How does a helical binder grip a surface built largely from strands and loops, where hydrophobic side chains lie among charges and exposed backbone groups? It must cover the greasy patches while offering partners to the polar groups it takes away from water. Here a 91-residue minibinder faces that problem on a phage tail protein from Burkholderiales. Every structure and every effect on binding below is computed, not measured.

Target: MTFVKRRIDVTINLAEGEFGDDLGAAVTLQGYRVQAAVIAYNGDAQSQLQLRIFGLSQDMINKLTVIGPVLTERRNNRILVAAGDVGESALTVVYEGTIAQAWADYNQAPEVAFNVVALAAAFEAVRPTNARSYRGAVQAESVAADIARAMGVAFQNNGVSVTLSNPYFPGTAFEQLKSCARAGRFNFSVDRGVLAIWPYAGARASEPILIEAGRNLVGYPTFTGGGVEFSLLYTPQLGLGDLVQVISVVEAAHGEWIVVSLVHQLESEVPGGGWISRILCQRSING

Starting binder: MSLDEIIEGYFKTDSRRQMIVYLIQIFEYFSDKVKENPGDFEEILEDFEKQYKKLKKEFKKRYPDFEDSIEFVESIYKYFKKKLKKIKKES

The predicted pose of the binder on its target:
Amino acid sequence: MTFVKRRIDVTINLAEGEFGDDLGAAVTLQGYRVQAAVIAYNGDAQSQLQLRIFGLSQDMINKLTVIGPVLTERRNNRILVAAGDVGESALTVVYEGTIAQAWADYNQAPEVAFNVVALAAAFEAVRPTNARSYRGAVQAESVAADIARAMGVAFQNNGVSVTLSNPYFPGTAFEQLKSCARAGRFNFSVDRGVLAIWPYAGARASEPILIEAGRNLVGYPTFTGGGVEFSLLYTPQLGLGDLVQVISVVEAAHGEWIVVSLVHQLESEVPGGGWISRILCQRSING
Amino acid sequence: MSLDEIIEGYFKTDSRRQMIVYLIQIFEYFSDKVKENPGDFEEILEDFEKQYKKLKKEFKKRYPDFEDSIEFVESIYKYFKKKLKKIKKES
Repeated sequence: MTFVKRRIDVTINLAEGEFGDDLGAAVTLQGYRVQAAVIAYNGDAQSQLQLRIFGLSQDMINKLTVIGPVLTERRNNRILVAAGDVGESALTVVYEGTIAQAWADYNQAPEVAFNVVALAAAFEAVRPTNARSYRGAVQAESVAADIARAMGVAFQNNGVSVTLSNPYFPGTAFEQLKSCARAGRFNFSVDRGVLAIWPYAGARASEPILIEAGRNLVGYPTFTGGGVEFSLLYTPQLGLGDLVQVISVVEAAHGEWIVVSLVHQLESEVPGGGWISRILCQRSING
Repeated sequence: MSLDEIIEGYFKTDSRRQMIVYLIQIFEYFSDKVKENPGDFEEILEDFEKQYKKLKKEFKKRYPDFEDSIEFVESIYKYFKKKLKKIKKES
């Protein structure tokens, strides 16, 4: 097989102001060495991006520092990360979110890394809002849909159907979502602009993603007390709650699993750079 | 991958974020055209403007209430328009 060059494009958009006098409110950084990690796990956490960009000019770094290192509810600076193969295929979205922190690291000069941390819906999810109160019976999935609308994200229900009686959910949109999920006994994920929900013992309603040695499985499964861990060639369609179908000579790993933790680790522009999806999985049935 | 295939992807995908990714790739194609054919800059810029109008119209049709995303699309357009002019001047 040929060597495949990896590409990661990073686009940043300012909510207020511009990147100096010659770039405007958005910039697309293309052709740089980028390390990107997208981290998601079941429960209360939003998916997180940890990103480092190398090879930027000092002029560009100076422009980018207008973003600043501190998350505030008045800032909705956005980052869009897309990845793929150099010149041969369309790039696919890897991550979109609100920048929590961005800074240059000069400690290893002359090699300077520009760092970004982002969260999937941090701005909308953490801004103050009125408590949600419903009189009488209401479906948990309907409450979740209302929260998704308030967060500015799309909504996907994967089989949650739970009646709540006079629910009261105070706090930020994200706090309300966590309370609703506990009451409605469902898992959720906010990723790439979608709030997906599914029952505790269930999975997202989708075709299982095939995992097979000699195709996309890297190395052997790792068994833990919390489930089984698989490393795959980067699989952008993977998400929390997805079903995977594993074909393995290791009998304990064979069969259907549900993704409960996910990390994409990508590095562009260098030979041997990572292009891996790591998933922690638990058995799909026994609901 | 051809420009027509990327444009087809833009109109086919149901992902708002993936639409923006395709839009960026379409604009990069025009950057490459200016780099390869700087003498045709005015024609390429006219085609770029026409293409942007179609892309923006579809985006706003699908996502009229996503003001932040519409502004994002506009900011990306302005960035690339400046980039095309810079490439021409450096040729």

The binder meets the target mainly through helices 2 and 4. Each mutant is made from, and compared with, the best design so far, called the incumbent.

## Mutant 1

Briefly, what does Q18E+V21A do to binding?

Prediction: It impairs it severely.

On the incumbent's helix 2, Gln18 hydrogen-bonds to the backbone of target Leu91 and Val93, while Val21 nestles among target Leu80, Ala82, Leu91 and Val93. The mutant has no reliable placement. Glutamate lacks the amide's hydrogen-bond donor and alanine fills less space, so either edit could be responsible.

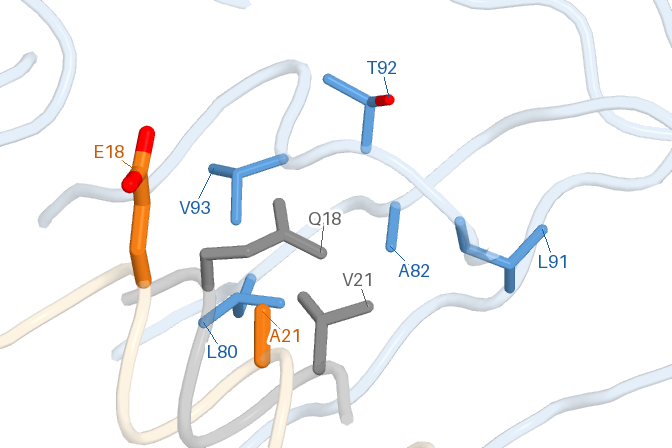
Q18E+V21A near target Leu80, Ala82, Leu91 and Val93, with old side chains gray, new ones orange and target residues blue. Each close-up shows one of several predicted models, with close polar atoms joined by dashes; some don't hold up in repeat predictions, and the text doesn't count them.

## Mutant 2

Would V21F+Q25Y+I76Y+K82A bind better or worse than the incumbent?

Prediction: Far worse.

Aromatic rings replace three binder residues: Val21 in the hydrophobic patch, Gln25, which bonds to target Leu91's backbone, and Ile76, which touches target Thr11. Binder Lys82 only grazes the target. Crowding is plausible, but no dependable complex emerges to confirm it.

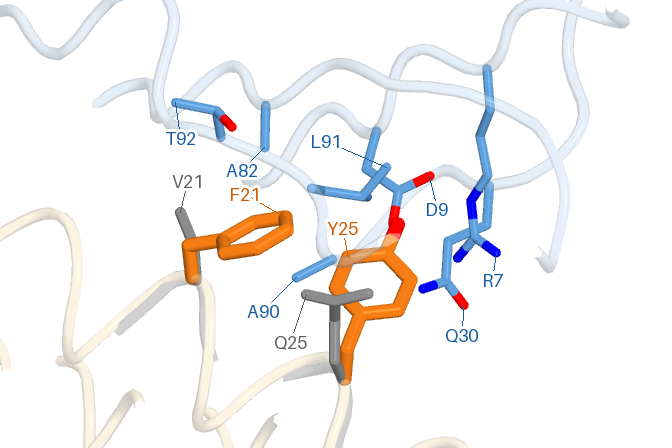
V21F+Q25Y overlaid on the incumbent's pose, near target Ala82, Ala90 and Leu91.

## Mutant 3

Is M1P+I24T+N37S+F72M worse at binding than the incumbent?

Prediction: No, it is better, and all four edits carry forward.

On helix 4, flexible Met72 keeps phenylalanine's contacts with target Thr11 and Asn13 but trades Leu80 for Phe123. Binder residue 24, now smaller and more polar, shifts from target Thr11 to Thr28. Binder Pro1 touches target Gly87 and Ser89, whereas methionine meets Ser89 and Ala90, and binder residue 37 still makes no steady contact. A closer fit to this partly polar surface may explain the gain, though no single edit can claim it.

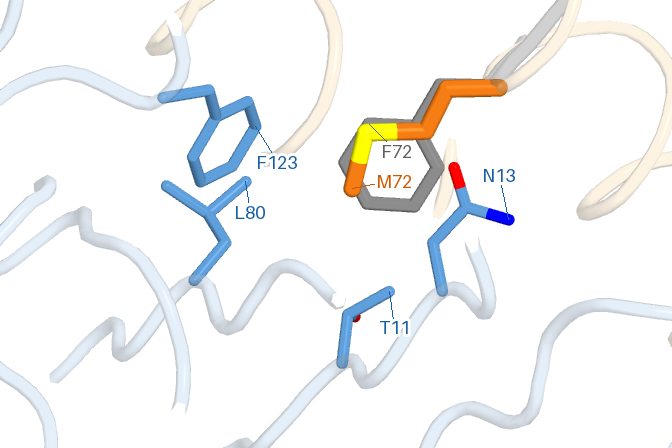
F72M beside target Thr11, Asn13, Leu80 and Phe123.

## Mutant 4

Could T24L+Y79W boost affinity for the target?

Prediction: No, it likely reduces it sharply.

Binder Leu24 still touches target Thr28. On helix 4, however, Trp79 loses tyrosine's contact with target Ala26 and its hydrogen bond to the Thr28 backbone, and binder Phe80 also leaves that threonine. The bulkier ring, lacking a hydroxyl, may fit poorly, although leucine could contribute.

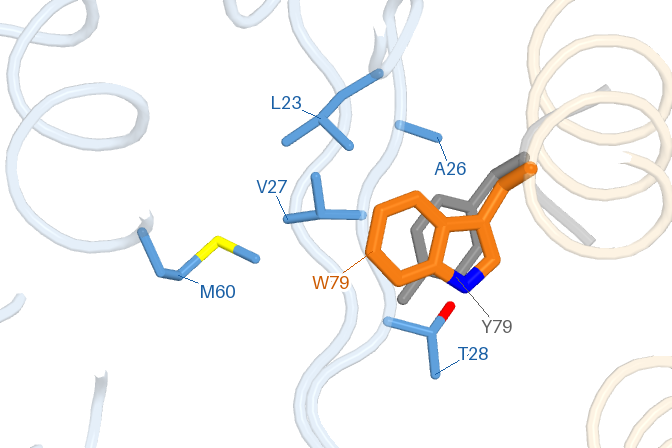
Y79W beside target Leu23, Ala26, Val27 and Thr28.

## Mutant 5

True or false: with E28D+Y79T, the binder no longer binds as well as the incumbent.

Prediction: True, it binds less well.

Binder Asp28 preserves glutamate's salt bridge to target Arg7. Binder Thr79 touches target Leu23 and bonds to the Ala26 backbone, but gives up Val27 and Thr28. Losing the ring's broad coverage seems the likelier cause.

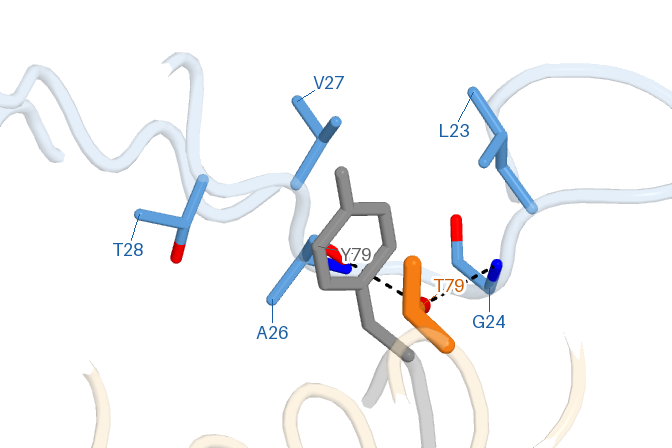
Y79T beside target Leu23, Ala26, Val27 and Thr28.

## Mutant 6

Is R16S+Q18I+F80S+K83W worth making?

Prediction: Probably not; binding falls steeply.

Isoleucine cannot reproduce binder Gln18's hydrogen bonds, and serine removes the Phe80 ring that rests against target Thr28 and Gln30. Binder Arg16 and Lys83 make only glancing contact beforehand. With the mutant's position uncertain, the blame cannot be divided.

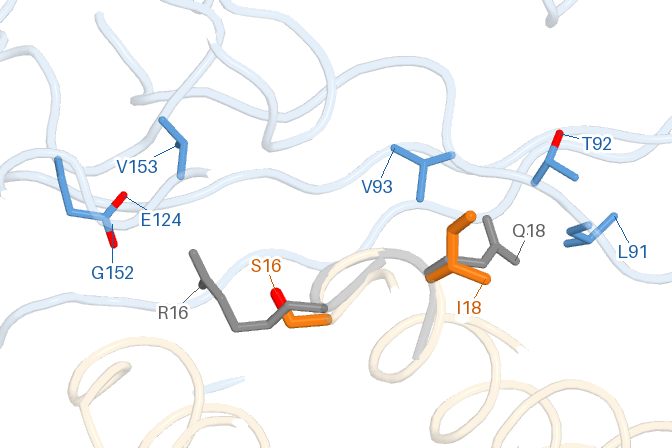
R16S+Q18I overlaid on the incumbent's pose, near target Leu91, Val93 and Glu124.

## Mutant 7

In short, how does E28S+S75D affect binding?

Prediction: It has little effect, and the incumbent stays.

Binder Ser28 gives up the salt bridge to target Arg7, escapes the like charge of Asp9 and hydrogen-bonds to Gln30. Binder Asp75 gains a hydrogen bond to target Asn13 but loses Ala26. Either the salt bridge matters little or these changes offset one another.

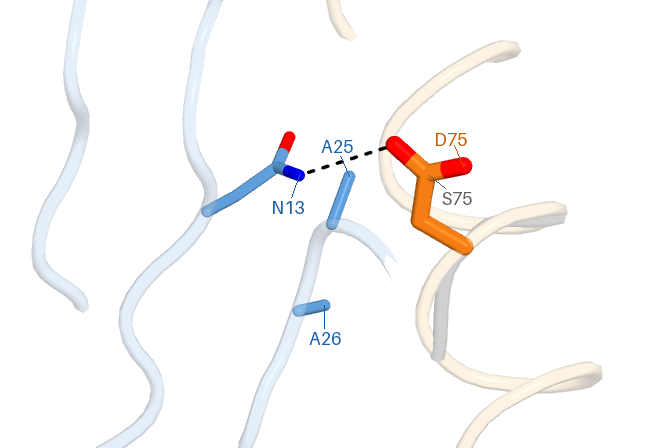
S75D beside target Asn13, Ala25 and Ala26.

## Mutant 8

Does R17D+Q18H+V21A+E28D bind better or worse than the incumbent?

Prediction: Much worse.

Binder Arg17 forms a salt bridge with target Glu96, which aspartate might repel. The edits also replace binder Gln18's amide and shorten Val21 and Glu28. Several helix 2 contacts are thus at risk together, and no trustworthy arrangement results.

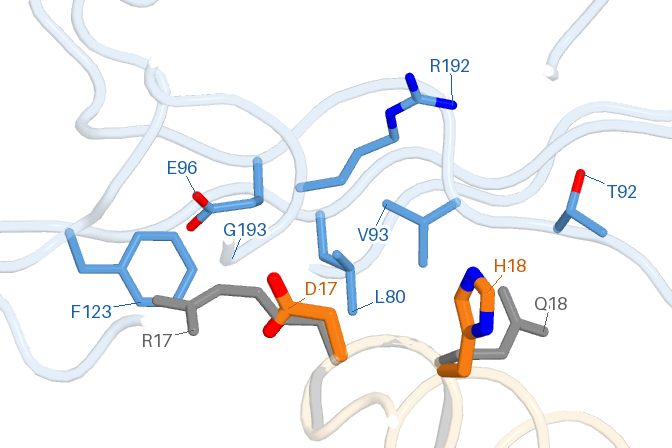
R17D+Q18H overlaid on the incumbent's pose, near target Val93, Glu96 and Arg192.

## Mutant 9

Is R16K+Q18Y+I20L+K82L a weaker binder than the incumbent?

Prediction: Yes, far weaker.

Binder Arg16 and Lys82 are peripheral, while Ile20 leans on target Leu80. Tyrosine at binder position 18 is the main suspect, since its rigid ring probably cannot mimic glutamine's bonds to the target backbone. The mutant's own contacts remain unresolved.

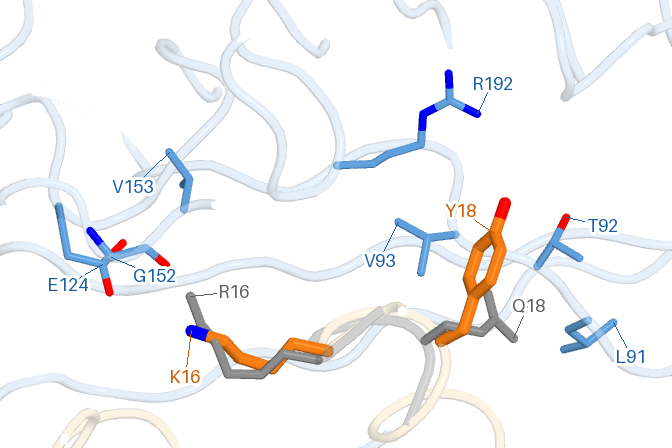
R16K+Q18Y overlaid on the incumbent's pose, near target Leu91, Val93 and Glu124.

## Mutant 10

Might E28F+M72F strengthen binding?

Prediction: No, it likely weakens it greatly.

The mutant finds no convincing fit. Binder Phe72 is compatible with the starting interface, so suspicion falls on Phe28, which would put a greasy ring by charged target Arg7 and Asp9. Giving up Met72, which touches target Phe123, may add to the cost.

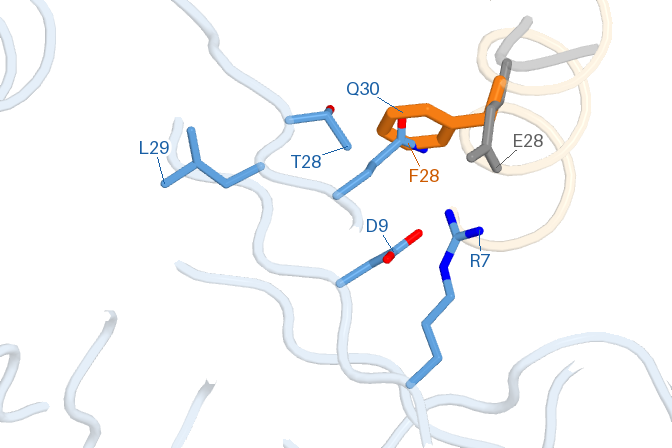
E28F overlaid on the incumbent's pose, near target Arg7, Asp9 and Gln30.

## Mutant 11

True or false: Q18F+F66Y binds less well than the incumbent.

Prediction: True, by a wide margin.

Phenylalanine's side chain offers no hydrogen bonds to the backbone of target Leu91 and Val93. Phe66, in a binder loop against target Gly152, gains a hydroxyl that may be awkward to accommodate. Neither explanation can be checked without a credible pose.

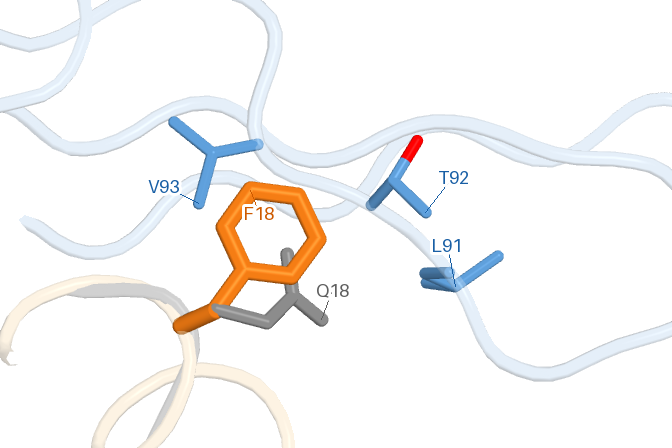
Q18F overlaid on the incumbent's pose, near target Leu91, Thr92 and Val93.

## Mutant 12

Would Q25A+E28L+F66Y+D68E pay off?

Prediction: Probably not; binding drops heavily.

Alanine removes binder Gln25's bond to the target backbone, and leucine cannot pair with target Arg7. Binder Phe66 again gains a hydroxyl, while Asp68, salt-bridged to target Arg78 and Arg127, grows longer. The complex is unresolved, but accumulated polar losses are a reasonable guess.

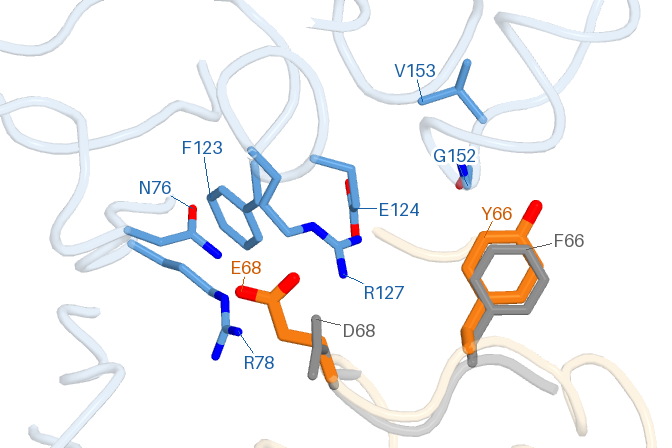
F66Y+D68E overlaid on the incumbent's pose, near target Arg78, Arg127 and Gly152.

## Mutant 13

Briefly, what happens to binding with Q18I+F66W+S75D+I76V?

Prediction: It is badly impaired.

The binder loses Gln18's amide, gains bulk by target Gly152 and trims a side chain touching target Thr11, leaving its placement in doubt. Since mutant 7 tolerates S75D, the other edits look more suspect.

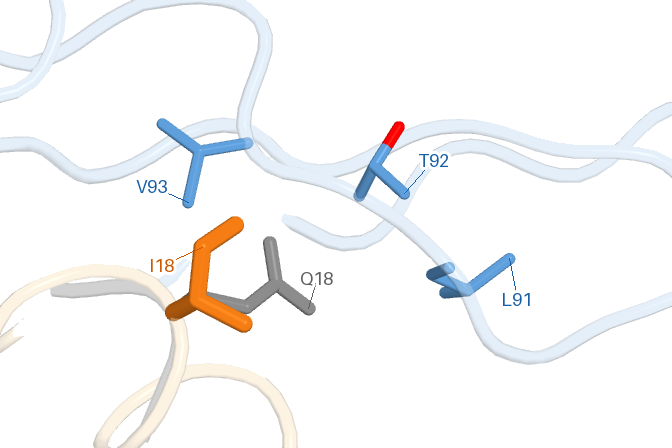
Q18I overlaid on the incumbent's pose, near target Leu91, Thr92 and Val93.

## Mutant 14

Would R16E+Q18M hold the target better or worse than the incumbent?

Prediction: Far worse.

Methionine approximates binder Gln18's size but lacks its amide, suggesting that filling the space is insufficient. Yet R16E also brings negative charge near target Glu124, and no reliable structure separates the two effects.

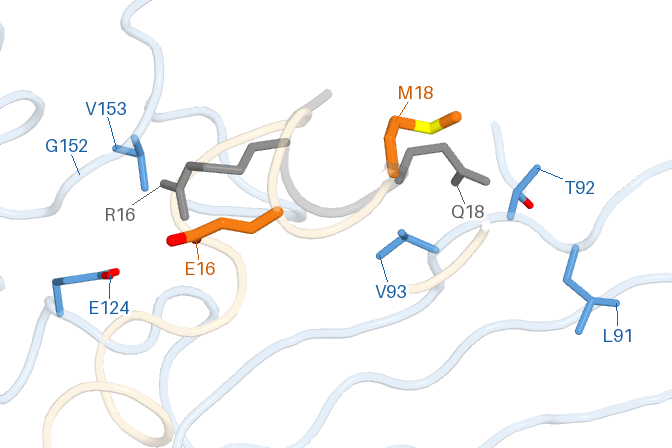
R16E+Q18M overlaid on the incumbent's pose, near target Leu91, Val93 and Glu124.

## Mutant 15

Is R17P+D68E worse at binding than the incumbent?

Prediction: No, it is better, and both edits are kept.

Binder Pro17 loses arginine's salt bridge but lies against target Glu96 and Arg192. Binder Glu68 exchanges salt bridges with target Arg78 and Arg127 for a hydrogen bond to Asn76. Elsewhere, binder Val21 regains target Val93, and binder Lys83 bonds to target Gln30. Proline may steady the start of helix 2, though neither edit is tested alone.

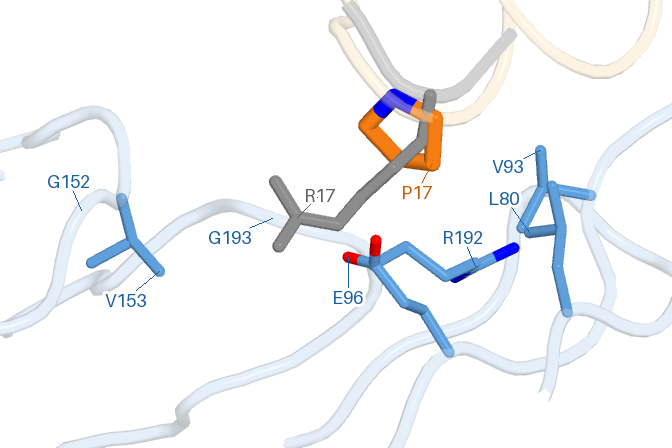
R17P beside target Val93, Glu96 and Arg192.

## What this target wants

Mutant 15 is the best design overall, carrying M1P+R17P+I24T+N37S+D68E+F72M. It is predicted to bind better than the start, through a confidently modelled interface.

Final binder: PSLDEIIEGYFKTDSRPQMIVYLTQIFEYFSDKVKESPGDFEEILEDFEKQYKKLKKEFKKRYPDFEESIEMVESIYKYFKKKLKKIKKES

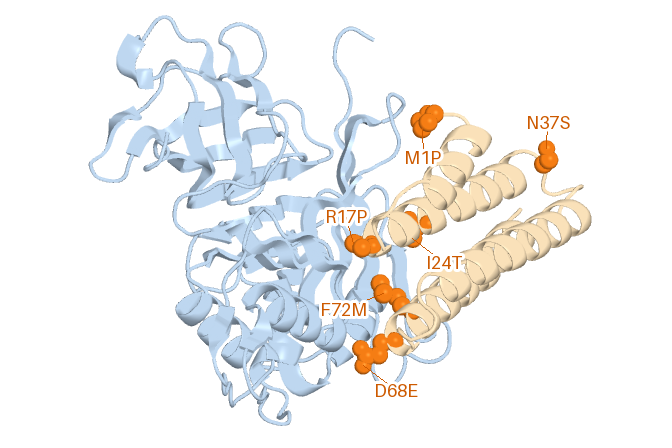
The final complex, with the target pale blue, the binder pale orange and side chains that differ from the start as orange spheres.

On binder helix 2, the predictions favor amides at Gln18 and Gln25 to bond with the target backbone around Leu91, and aliphatic Ile20 and Val21 over the target's Leu80 patch. Every mutant replacing Gln18 or Val21 fares far worse, although each carries other edits. On helix 4, they favor Tyr79, which spreads across target Leu23 and Ala26 through Thr28 and bonds to the backbone there.

They also favor binder Thr24 with Met72, and Pro17 with Glu68, within the combinations tried. Individual salt bridges appear negotiable. The changes to avoid, on this computed evidence, are stripping away partners for the target's backbone, resizing binder Val21 or Tyr79, and placing hydrophobic side chains at binder position 28, beside the target's charges.